# Side-chain requirements of a minibinder against a bacterial sulfur carrier

A loop phenylalanine, its ring surrounded by binder side chains, is the most distinctive residue of this site on the bacterial molybdopterin synthase sulfur carrier subunit. A 94-residue minibinder meets the site mainly through its β-strands.

Target sequence: MTNSLNIQVVYFAKLRELTGLDQETFSISKGSNPTDLLASINEKHQIDIGSNFKIAVNDEFSDWDVKLNDGDRLVFIPPVTGG

Starting binder sequence: GSKVLFVNSDAKDLNISPEEVAEIDVIVIVSPDGNRYLIYIDERSDGNIYVPIYGEDADGEMWKVESLTFHKDDRELMVEKIKEIVRELKKKLQ

All structures and shifts in binding described here are computed, and none has been measured.

Initially, binder Phe6, Val28, Arg36, Leu38 and Glu56 surround that ring, target Phe12. Binder Ser2 and Val4 pair with the backbone of target Phe61 and Asp59, respectively, while several binder groups engage target Arg16.

## 1. Val28 to Trp, Tyr50 to Thr and Asp59 to Arg

These three binder changes give a much lower predicted affinity than the start, and no reliable complex emerges. Val28 originally rests against target Phe12, whereas the other two residues have little or no contact. Tryptophan may be too bulky here, although its effect is not isolated.

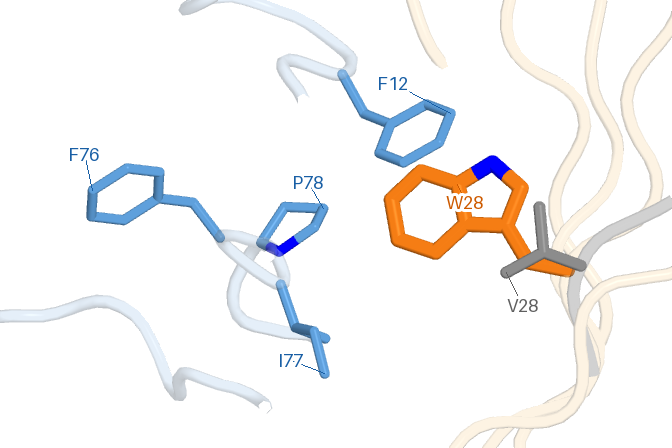
Val28 to Trp near target Phe12, Phe76, Ile77 and Pro78, with the old side chain gray, the new one orange and target residues blue. Only one of the repeated predictions is pictured each time, with dashes for its possible hydrogen bonds; a bond that most other predictions lack is treated as absent in the text.

## 2. Asp57 to Gln, Ala58 to Glu and Gly60 to Gln

Predicted affinity is again far lower, and the binder's placement is uncertain. In the starting design, the backbones of Asp57 and Ala58 hydrogen-bond to target Arg16, which Gly60 only grazes. The changes may distort this turn, since glycine permits backbone angles that other residues resist.

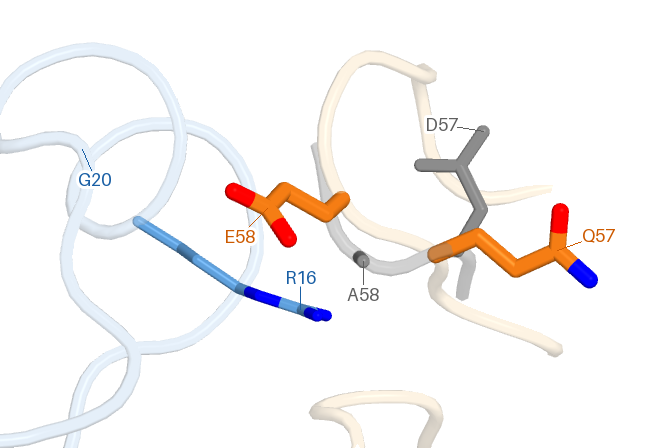
Asp57 to Gln and Ala58 to Glu, with target Arg16 and Gly20.

## 3. Tyr40 to Asn

This change alone lowers predicted affinity sharply, leaving no dependable pose. From the third strand, Tyr40 hydrogen-bonds to the backbone of target Pro78 and lies against target Val80. Asparagine is probably too short to do either.

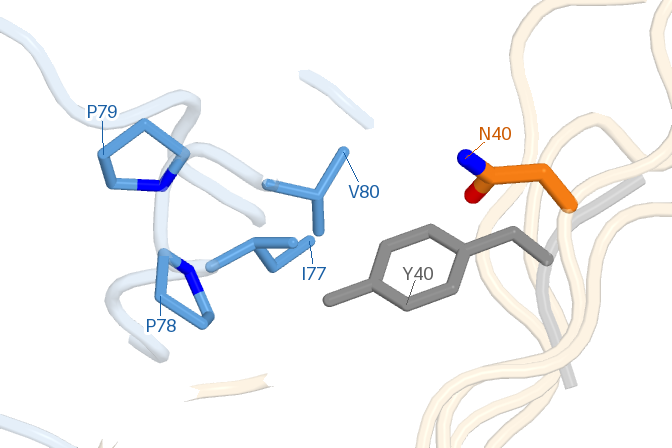
Tyr40 to Asn, with target Ile77 through Val80.

## 4. Phe6 to Tyr, Tyr40 to Glu and Asp57 to Tyr

The combination has far lower predicted affinity and no trustworthy bound structure. Before the change, Phe6 touches target Phe12, Arg73 and Val75, and the Asp57 backbone bonds to target Arg16. Given design 3, losing Tyr40 could suffice, so the other changes cannot be judged.

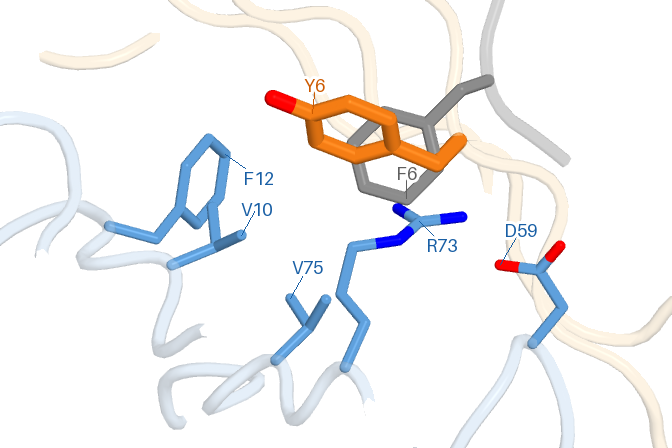
Phe6 to Tyr, with target Phe12, Arg73 and Val75.

## 5. Val4 to Arg, Val28 to Ala and Asp57 to Val

Predicted affinity is lower, and the binder shifts. Arg4 only brushes target Asp59 and Phe61, while binder Leu5 takes over valine's backbone pairing and its contact with target Ile77. Ala28 still meets target Phe12, but Val57 loses the bond to target Arg16. A charge at position 4 plausibly suits the nonpolar surface poorly, though all three changes may contribute.

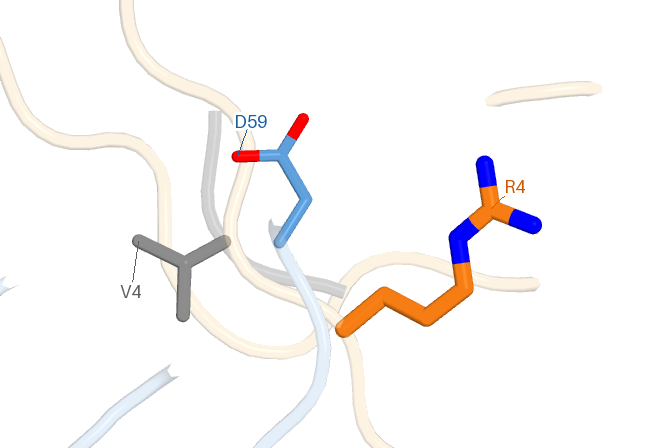
Val4 to Arg beside target Asp59, with the old binder laid onto the new pose.

## 6. Asp25 to Glu

Lengthening this loop residue gives higher predicted affinity. Like aspartate, Glu25 lies against target Phe61, but it adds a salt bridge to target Lys54. The extra methylene apparently brings the carboxylate within reach, outweighing the contacts lost by binder Val4 with target Ile77 and binder Leu38 with target Pro78. This becomes the best design so far.

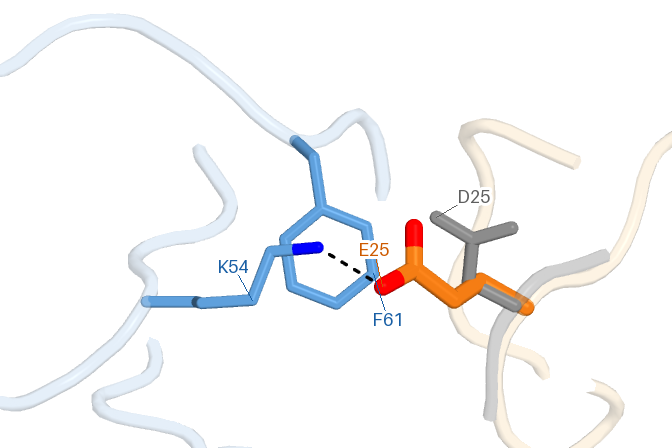
Asp25 to Glu, with target Lys54 and Phe61.

## 7. Val4 to Leu, Arg44 to Glu and Ala58 to Pro

With these changes added to Glu25, predicted affinity is much higher. Leu4 keeps the backbone pairing with target Asp59 and the contact with target Phe61, and also reaches target Ala56, Val75 and Ile77. Glu44 has no persistent partner, where arginine skimmed the target's terminal glycines, and Pro58 preserves the backbone bond to target Arg16.

Fuller hydrophobic packing by leucine is the likeliest explanation, although proline may also stiffen its loop and no change is isolated. All three are carried forward in the best design so far.

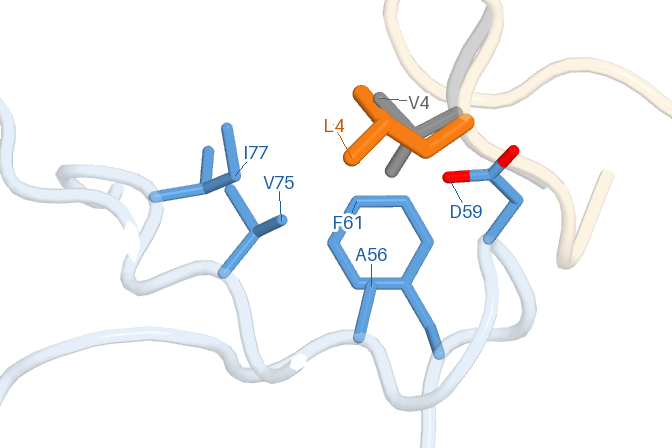
Val4 to Leu among target Ala56, Asp59, Phe61, Val75 and Ile77.

## 8. Leu4 to Ser

Serine leaves predicted affinity far lower than in design 7. It makes only glancing contact with target Asp59 and Phe61, and the first strand rearranges: binder Lys3 replaces Ser2 in pairing with target Phe61, and binder Phe6 leaves target Arg73 and Val75. Leucine's nonpolar bulk therefore seems to hold this strand in register.

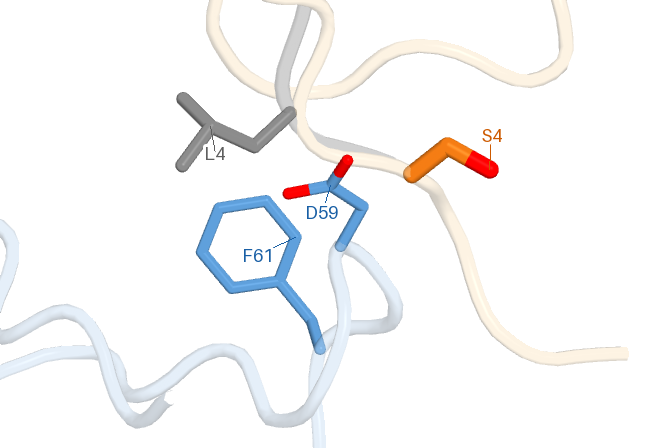
Leu4 to Ser near target Asp59 and Phe61, with the old binder laid onto the new pose.

## 9. Arg36 to Ile, Glu44 to Ile and Glu56 to Gln

Predicted affinity falls steeply, and the complex cannot be modelled with confidence. In the best design so far, Arg36 and Glu56 both touch target Phe12 and hydrogen-bond to the backbone of target Tyr11 and Ala13, respectively. Glu56 also forms a salt bridge with target Arg16. Isoleucine's side chain cannot hydrogen-bond and glutamine is uncharged, so these changes probably matter more than replacing the unengaged Glu44.

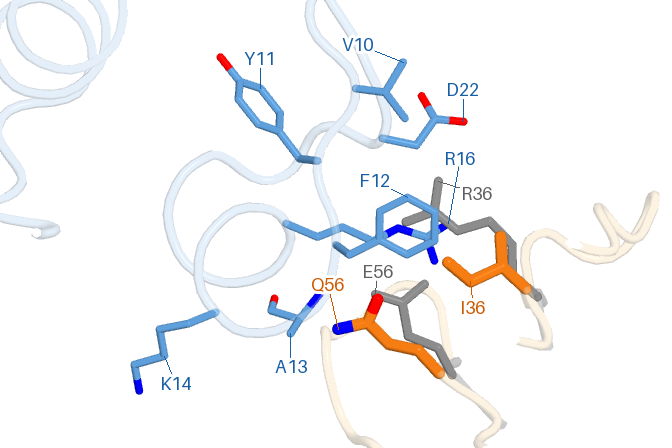
Arg36 to Ile and Glu56 to Gln, laid onto the earlier pose, with target Tyr11, Phe12, Ala13 and Arg16.

## 10. Asp57 to Tyr

Predicted affinity is essentially unchanged, and Asp57 stays. Both residues bond to target Arg16 through the backbone, which may explain why such different side chains are tolerated.

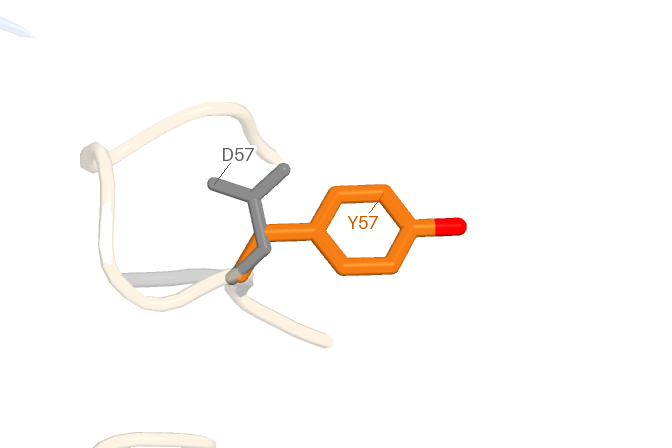
Asp57 to Tyr, with no target residue close enough to draw.

## 11. Ser2 to Asn, Leu4 to Phe and Asp57 to Tyr

Together these yield much lower predicted affinity. All three keep their backbone bonds, but Asn2 lacks serine's hydrogen bond to target Glu60, and binder Tyr40 loses contact with target Ile77. Phe4 retains leucine's partners and adds target Phe12, so the contacts hardly explain so large a decline. Since Tyr57 alone is neutral, the lost bond or crowding by the larger ring is the more likely cause.

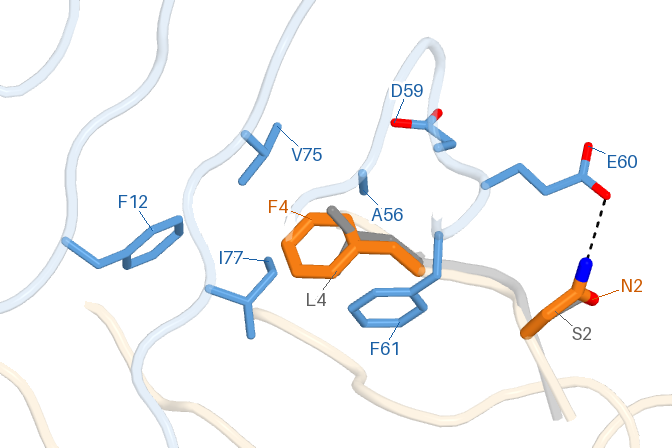
Ser2 to Asn and Leu4 to Phe, with target Phe12, Asp59, Glu60 and Phe61.

## 12. Pro52 to Val

Valine at this fourth-strand position lowers predicted affinity. Proline sits against target Val80, whereas valine finds no lasting contact, and binder Ser2 also loses its bond to target Glu60. A few contacts gained elsewhere do not compensate, suggesting that the ring's shape matters more than hydrophobicity alone.

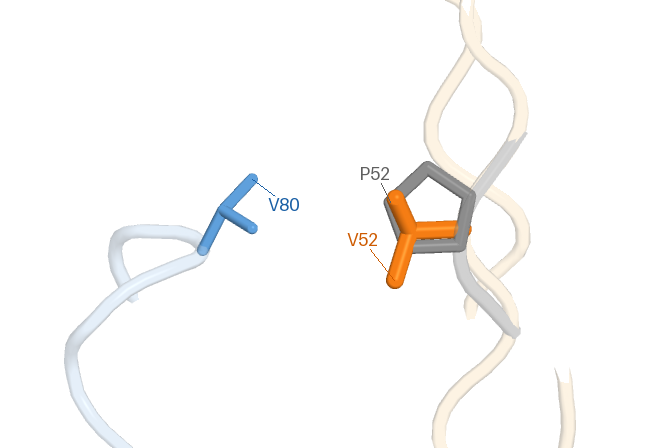
Pro52 to Val beside target Val80.

## 13. Glu25 to Met

Predicted affinity is lower with methionine. It touches target Lys54 and Phe61 but cannot form the salt bridge. Together with design 6, this suggests that position 25 needs both reach and negative charge.

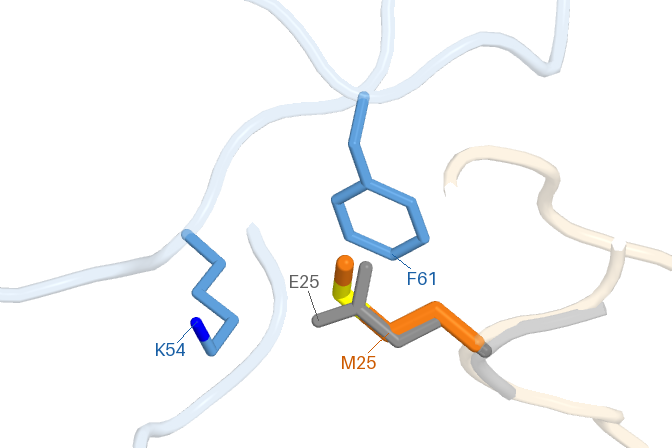
Glu25 to Met, with target Lys54 and Phe61.

## 14. Asp74 to Gln

The change makes no appreciable difference to predicted affinity and is not kept. Neither residue at this binder loop position engages the target steadily, which probably explains the indifference.

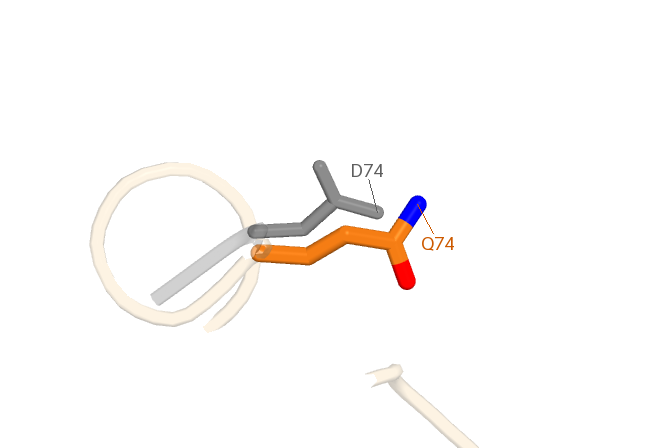
Asp74 to Gln, with no target residue near enough to show.

## 15. Val28 to Ile

Predicted affinity stays about level, and Val28 is retained. Both β-branched side chains meet target Phe12 from the second strand, so the extra carbon seems to fit without adding anything useful.

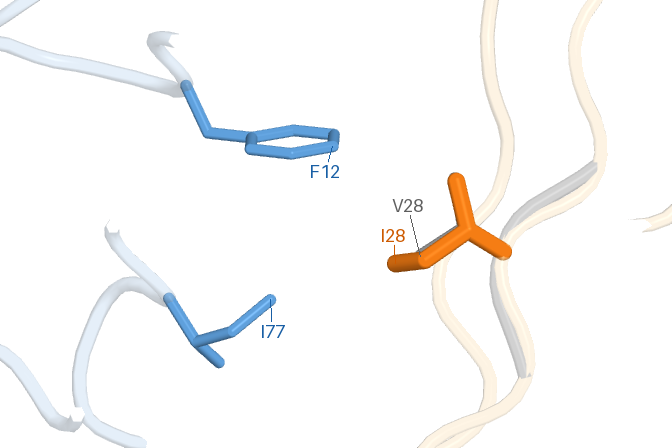
Val28 to Ile, with target Phe12 and Ile77.

## 16. Ser2 to Gly, Leu4 to Phe and Arg36 to Tyr

Predicted affinity is far lower, with no credible pose. The changes remove the serine that bonds to target Glu60, enlarge the residue facing target Phe61 and Val75, and replace the arginine that bonds to target Tyr11. Any of them could be responsible.

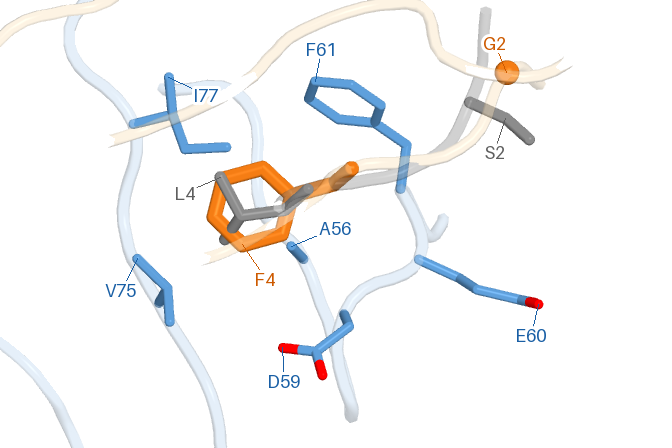
Ser2 to Gly and Leu4 to Phe, with target Glu60, Phe61, Val75 and Ile77.

## What the target asks of a binder

Design 7 is the best overall, with much higher predicted affinity than the start. It carries Val4 to Leu, Asp25 to Glu, Arg44 to Glu and Ala58 to Pro.

Final binder sequence: GSKLLFVNSDAKDLNISPEEVAEIEVIVIVSPDGNRYLIYIDEESDGNIYVPIYGEDPDGEMWKVESLTFHKDDRELMVEKIKEIVRELKKKLQ

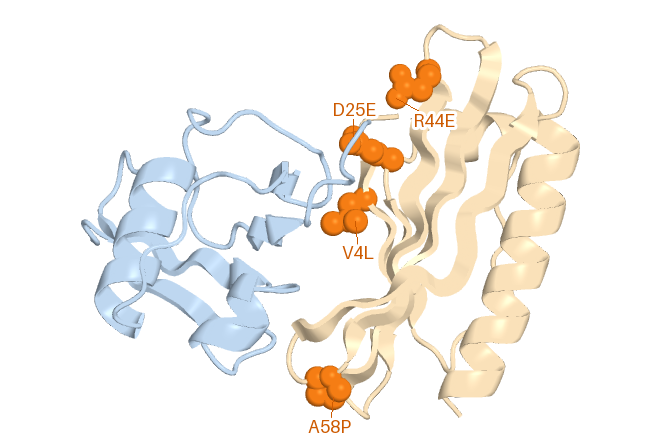
The final complex, with the target pale blue, the binder pale orange and side chains that differ from the start as orange spheres.

The predictions favor a binder that pairs with the target backbone at Asp59 and Phe61, with leucine at position 4 filling the adjacent hydrophobic patch. They also favor a long acidic side chain at position 25 for target Lys54, and Tyr40 and Pro52 against target Val80. Around target Phe12, valine and isoleucine serve about equally at position 28. Keeping binder Ser2, Arg36 and Glu56 for their polar bonds also appears advisable, although that evidence comes from combined changes.

Binder positions 57 and 74 each tolerate the single change tried. The predictions disfavor a small polar residue at position 4, an uncharged one at 25, and loss of the ring at 40 or 52. Less certainly, they argue against arginine or phenylalanine at 4, tryptophan at 28 and extensive changes to the turn facing target Arg16.